# Exploring a minibinder for ribose-5-phosphate isomerase

The target is ribose-5-phosphate isomerase from Pseudobdellovibrionaceae.

Target sequence: MKIYIGSDHGGFDLKQELLGSLSALGTSLGKSFEFKDLGCYTSESVNYPDLAKLVCESVLDDYKKLPHFTASEDALSYESVGILFCGSGQGMAMKANKYQQIRAGLCWNSEITTLAREHNNANILCLPGRYINSPVALEMVRIFLTTPFAKGRHSIRVDKIANTI

Starting binder sequence: SRDELIDGFVYSLRFTLRRQRARAGDDDEEGEEELDRDLEELGRLLREAYAAGDEAGAAKYAAAIRKRFSHVDSRFTDFHFDVIRQ

Modelled complex:
């Protein structure tokens, strides 16, 4: 599975803290994860919508290669997902959710991350880097990459999110 | 590889230490340089112990890292040491 990673300047420190832990996470779980850091690469101020765009479009480009892609299939079966590291996470999540096929979950603890996967089939995780520490963030990433979508009544609701009406 | 896992640990620990110092207001260059030096030395010793098959030495240097950086959340170091041992 490919995981595209992006940060703005507010999430940069947490992203850098996690890179070594994320590279070890696949080994810890006996899984093949390929983390792709798309920036930013410094703590200098950046336009966060550009980083959100880069991550979302990388994920969606991979989805175009899937013969049976639907929004209600488990996002972990899509072969790629994304993680956005921000300050508060609000603007990153707002920008990411402009993409019709993206469901970005702004999450701040393990319980909310579990629900974003189980109930909302999130394919982008947004982390509020100013408000969570590295061990909490690592556990949230583990949950995001391993928690299946529950489907059932949630599939219909996820489809309604994708509709433009 | 184990060398890549140790490199990842050292990389992430350095940023964890830098972030903790910034939040505590401890931003003096001399203190940061001392932490970086100790981390690089202990990381090297840990890598060399594993390369030599010296499990007792590896355990000693893992313990030295925990002691030197005792203010770091133990969940972080435990995760990395568990993965590196495997």
């Amino acid at each position: 599975m490919k995981i595209y990673i992006g940060s703005d300047h507010g999430g940069f420190d947490l992203k850098q803290e996690l890179l070594g832990s994320l590279s070890a996470l696949g080994t810890s779980l006996g899984k093949s994860f390929e983390f792709k850091d798309l920036g930013c690469y410094t703590s200098e101020s950046v336009n966060y919508p550009d980083l959100a765009k880069l991550v979302c479009e990388s994920v969606l480009d991979d989805y175009k290669k899937l013969p049976h892609f639907t929004a209600s299939e488990d996002a972990l079966s899509y072969e790629s997902v994304g993680i956005l590291f921000c300050g508060s996470g609000q603007g990153m999540a707002m920008k990411a959710n402009k993409y019709q096929q993206i469901r970005a979950g702004l999450c701040w603890n393990s319980e909310i991350t579990t629900l974003a996967r189980e109930h909302n089939n999130a394919n982008i995780l947004c982390l509020p880097g100013r408000y969570i520490n590295s061990p909490v963030a690592l556990e949230m990433v583990r949950i995001f990459l391993t928690t299946p979508f529950a489907k059932g009544r949630h599939s219909i609701r996820v489809d309604k999110i994708a509709n433009t009406i | 590889s184990r060398d890549e896992l140790i490199d990842g640990f050292v990389y992430s620990l350095r940023f964890t230490l830098r972030r903790q110092r910034a939040r505590a207001g401890d931003d003096d260059e001399e203190g940061e340089e001392e932490l970086d030096r100790d981390l690089e030395e202990l990381g090297r010793l840990l890598r060399e112990a594993y390369a030599a098959g010296d499990e007792a030495g590896a355990a000693k240097y893992a313990a030295a890292i925990r002691k030197r950086f005792s203010h770091v959340d133990s969940r972080f170091t435990d995760f990395h040491f568990d993965v590196i041992r495997q």

All structures and binding effects described here are computed predictions, not measurements.

## Helices 4 and 1 against the target

Does V83Y, replacing a binder helix 4 valine that rests against target T27 and S28, favour binding or disfavour it?

It is predicted to disfavour it strongly, so the starting design remains the incumbent, the best design so far. The variant cannot be placed reliably on the target. Tyrosine may be too bulky here.

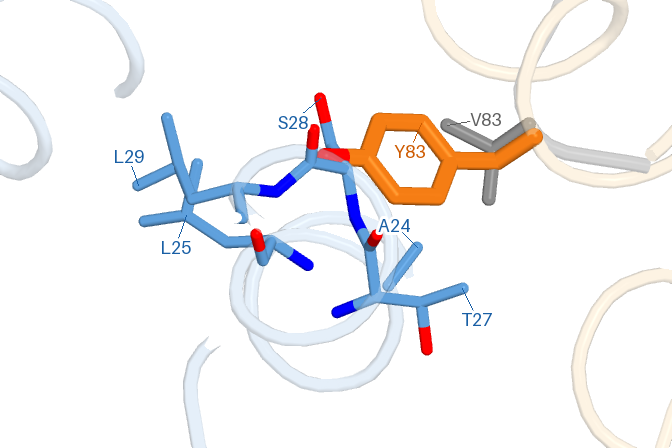
V83Y laid onto the earlier pose, with the old side chain gray, the new one orange and target residues, including T27 and S28, blue. Only one of the repeated predictions is pictured each time, with dashes for its possible hydrogen bonds; only those that persist from model to model count as bonds in the text.

In binder helix 1, T16 hydrogen-bonds to target E17. Is the T16V version a better binder than the incumbent?

Yes, it is predicted to be better, and it becomes the incumbent. Valine lies against target E17 without the hydrogen bond, and binder V83 gains contact with target A24. A similarly shaped side chain with no hydroxyl may be easier to bury.

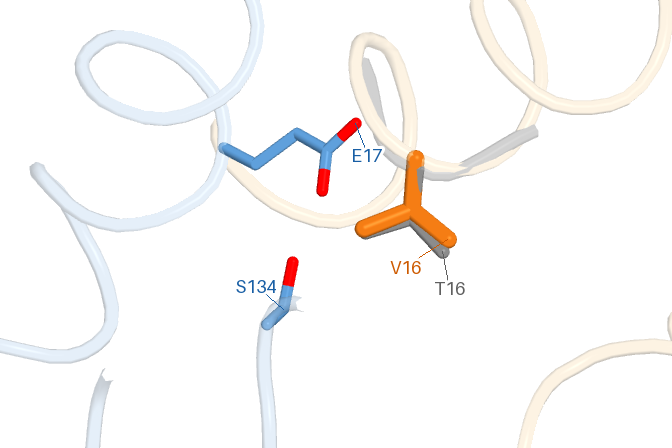
T16V beside target E17 and S134.

Binder F15 lies across target Q16 and E17. Would you expect F15A to help the binder engage the target?

No, it should hinder engagement severely. Alanine still touches both residues, and binder R19 gains contact with target D13, so the contacts alone do not explain the loss. The ring probably covers surface that a methyl group cannot.

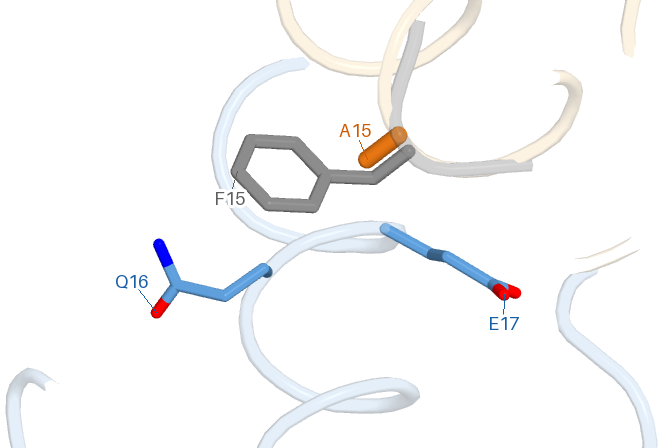
F15A beside target Q16 and E17.

## Helix 2, helix 1 and the loop by target P135

Suppose the budget covers only variants that improve binding. Does E29A, at a binder helix 2 position with no lasting target contact, qualify?

It doesn't; predicted binding is about level, and the replacement is not kept. Alanine makes no lasting contact either, which probably explains the indifference, although binder R19 again picks up target D13.

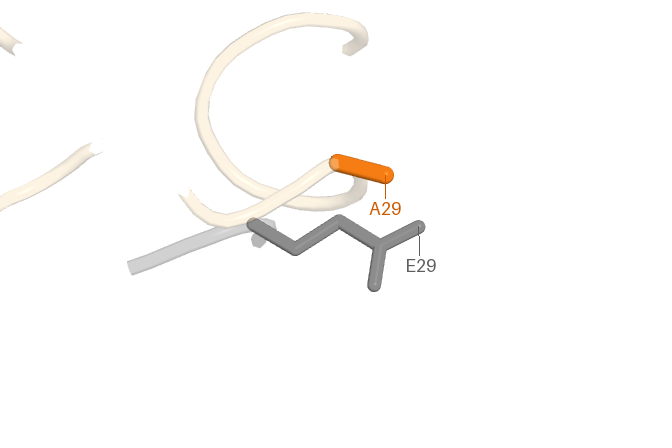
E29A, with no target residue near enough to draw.

Binder Y11 hydrogen-bonds to target Q16 and leans on target L19, while binder V16 touches target E17. Would Y11F/V16T outcompete the incumbent?

No, it is expected to lose. Phenylalanine keeps target L19 but lacks the hydroxyl for the hydrogen bond. Threonine touches and hydrogen-bonds to target E17, and binder F79 loses target S21. Because this step also undoes T16V, the cost cannot be pinned on Y11F.

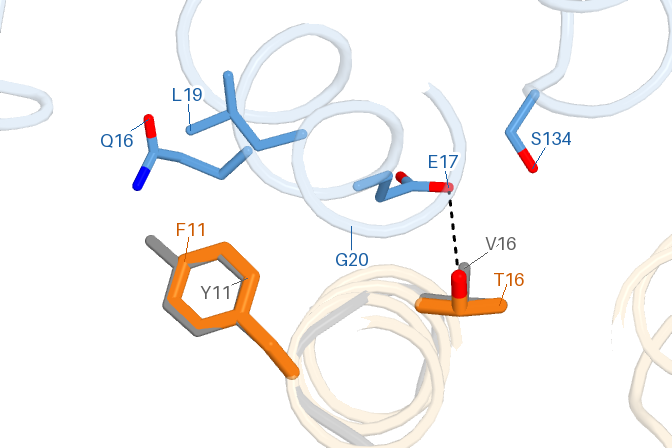
Y11F/V16T with target Q16, E17 and L19.

D73, in a binder loop, sits against target P135. Does D73L work for binding or against it?

Heavily against it, according to the prediction. No trustworthy pose emerges, so the new contacts are unknown. Aspartate often stabilises turns and helix starts, a role that leucine might fail to fill.

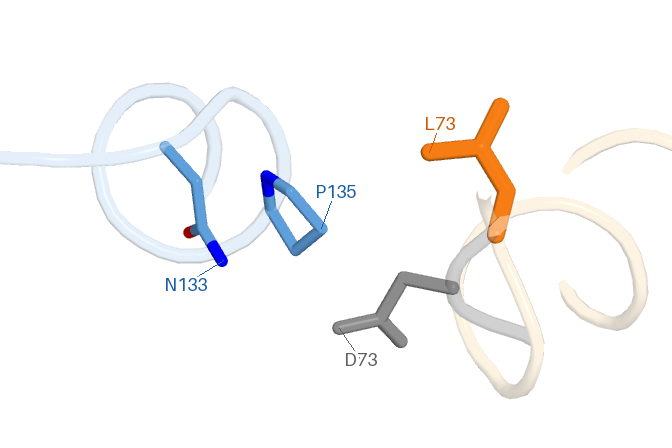
D73L laid onto the earlier pose, near target N133 and P135.

## Along the target helix around G20 and A24

G8, in binder helix 1, only grazes target G20. Does G8A make a better binder than the incumbent?

No, the two are predicted to be on par, and glycine stays. Alanine settles against target G20, while binder V83 loses target A24. There seems to be room for a methyl group, but little to gain from it.

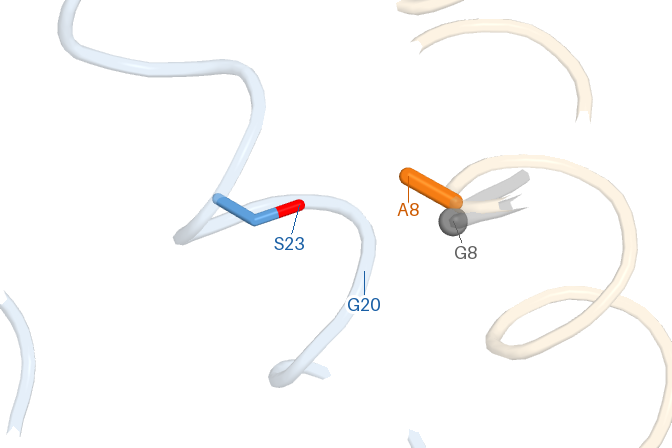
G8A facing target G20 and S23.

Binder F15 covers target Q16 and E17, and binder F79, in helix 4, nestles among target S21, A24, L25 and L138. Should F15W/F79M help engagement?

No, it is expected to hinder it greatly. Tryptophan keeps both contacts and adds target F12, but methionine holds only target A24. Binder L5 trades target T27 for S23, binder S12 gains contact with target G20 and a hydrogen bond to target S21, and binder R75 leaves target P135. Poorer packing at position 79 is a plausible cause, though neither replacement is tested alone.

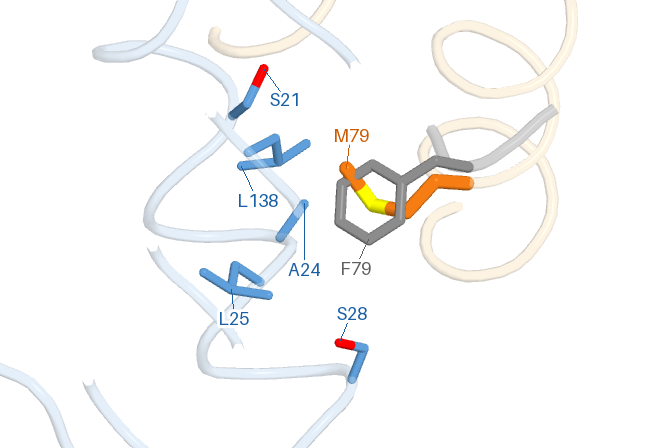
F79M among target S21, A24, L25 and L138.

If only improvements earn a place, does G8K, replacing the binder glycine that brushes target G20, earn one?

It doesn't; predicted binding drops sharply. Lysine reaches target G20 and S23, and binder V83 loses target A24. That contact also disappears with the tolerated alanine, so the likelier problem is a long, charged side chain where the helices approach closely.

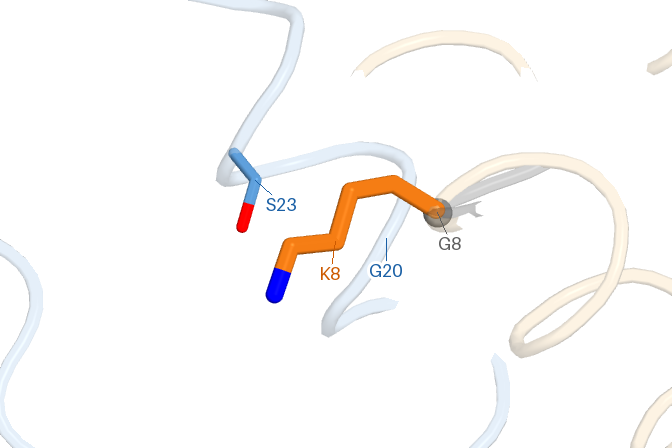
G8K facing target G20 and S23.

Would Y11T, replacing the binder tyrosine that hydrogen-bonds to target Q16 and touches target L19, outcompete the incumbent?

No, it is predicted to lose. Threonine keeps no lasting contact with the target. It has a hydroxyl, but is probably too short to reach either partner.

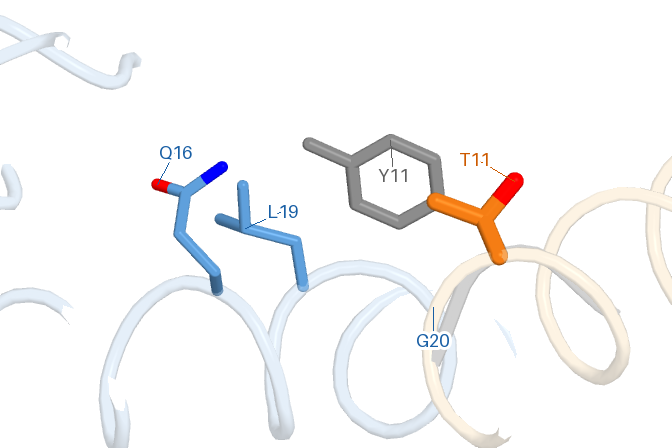
Y11T near target Q16, L19 and G20.

In binder helix 4, R75 rests on target P135, and F79 meets target S21, A24, L25 and L138. Does R75L/F79L favour binding or disfavour it?

It strongly disfavours modelled binding. Binder L75 has no stable contact, and L79 retains only target A24 and L138. Binder L5 gains target S23, and binder S12 again adds contact with target G20 and a hydrogen bond to target S21. Both leucines may be too short, but their effects cannot be separated.

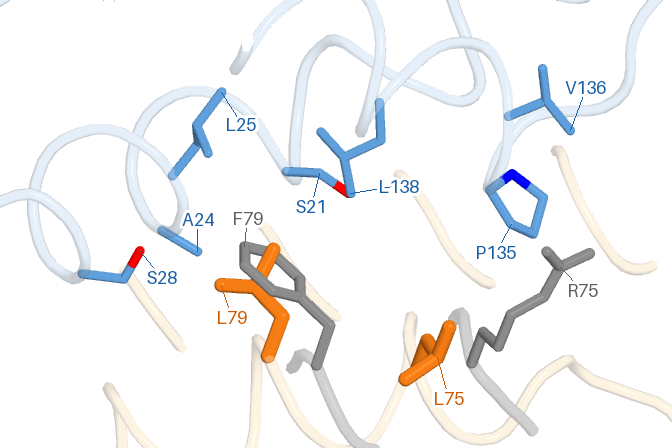
R75L/F79L with target residues including A24, L25, P135 and L138.

## Helix 1 across target D13, Q16 and E17

Neither A22 in binder helix 1 nor D27 in a binder loop touches the target consistently. Is A22R/D27T a better binder than the incumbent?

Yes, it is predicted to be better, and both replacements join T16V in the incumbent. Binder R22 forms a salt bridge with target D13, which binder R19 now touches too, while the new threonine makes no lasting contact. Pairing opposite charges is the likely benefit, although a contribution from D27T cannot be excluded.

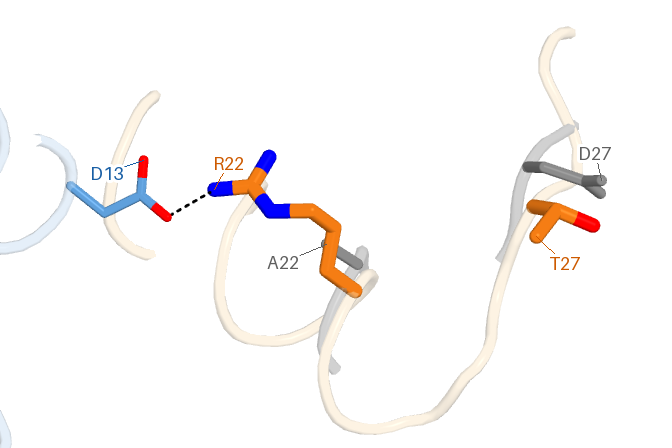
A22R/D27T with target D13.

Binder R19 touches target D13, forms a salt bridge with target E17 and hydrogen-bonds to the backbone of target G129. Binder F79 sits among target S21, A24, L25 and L138. Would you expect R19Y/F79L to help?

No, engagement is predicted to suffer badly, and no dependable pose is found. Tyrosine cannot supply arginine's charge, and leucine may underfill the phenylalanine's site. Either or both could be responsible.

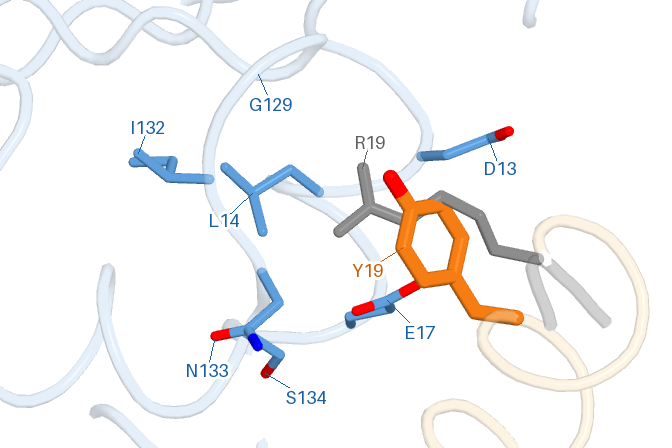
R19Y with target residues including D13, E17 and G129.

Y11K/F15A replaces two binder rings, one meeting target Q16 and L19, the other target Q16 and E17. Does it qualify for a budget reserved for better binders?

It doesn't; computed binding falls steeply. Lysine finds no steady partner, while alanine still touches target Q16 and E17. Losing both rings probably leaves much less surface buried.

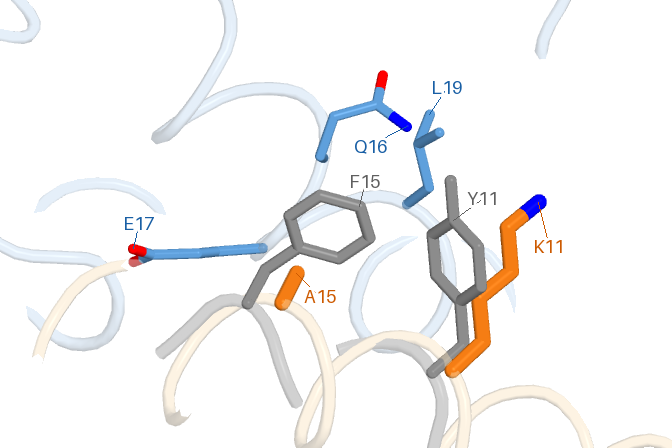
Y11K/F15A beside target Q16, E17 and L19.

Binder F15 lies on target Q16 and E17, while E34, in binder helix 2, has no regular target contact. Would F15A/E34R outcompete the incumbent?

No, it is expected to lose. Alanine keeps only target E17, and arginine gains no lasting contact. Given the earlier F15A result, the missing ring is the likelier cause.

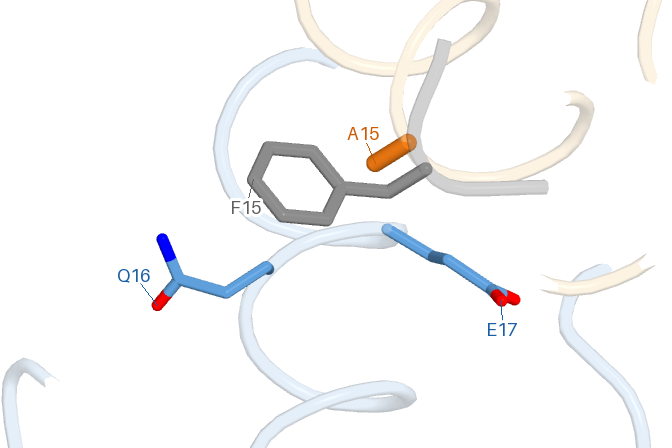
F15A near target Q16 and E17.

Does F15A alone, taking the ring off target Q16 and E17, favour or disfavour binding in the incumbent that carries A22R/D27T?

It disfavours predicted binding, plainly though less severely than in the earlier incumbent. Alanine touches both residues, so lost surface again seems the likely reason. By comparison, E34R appears to change little, whereas Y11K appears to deepen the loss.

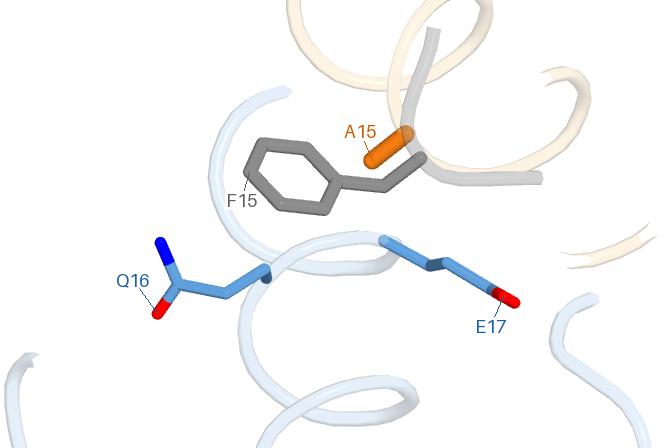
F15A against target Q16 and E17.

## The whole interface

Which design comes out best?

The one carrying T16V/A22R/D27T, which has a confidently modelled interface and is predicted to bind far better than the start.

Final binder sequence: SRDELIDGFVYSLRFVLRRQRRRAGDTDEEGEEELDRDLEELGRLLREAYAAGDEAGAAKYAAAIRKRFSHVDSRFTDFHFDVIRQ

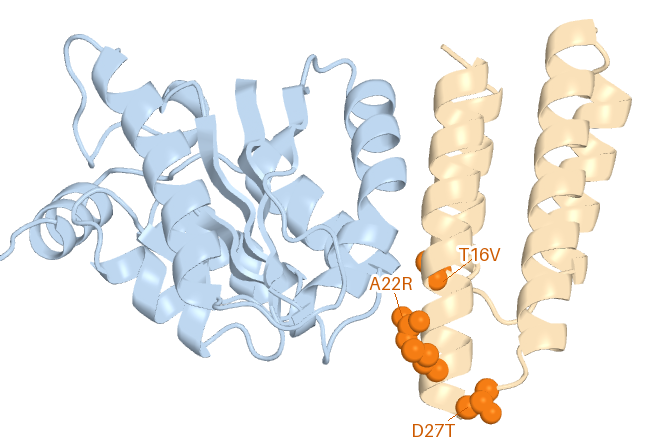
The final complex, with the target pale blue, the binder pale orange and the side chains that differ from the start as orange spheres.

What does this target want from a binder?

On binder helix 1, the predictions favour tyrosine at 11 and phenylalanine at 15 to cover target Q16, E17 and L19, valine over threonine at 16, and glycine or alanine at 8. They also favour designs with arginines at 19 and 22, facing acidic target E17 and D13, although neither position is varied alone.

Further along the binder, they favour keeping D73 and, judging from paired replacements, R75 against target P135 and F79 among target S21, A24, L25 and L138. Valine is preferred to tyrosine at 83. Binder L5 adds packing, and binder S12 and H80 add hydrogen bonds, but no step tests them.

The predictions argue against lysine at 8, leucine at 73, a bulky ring at 83, and giving up the rings at 11, 15 and probably 79.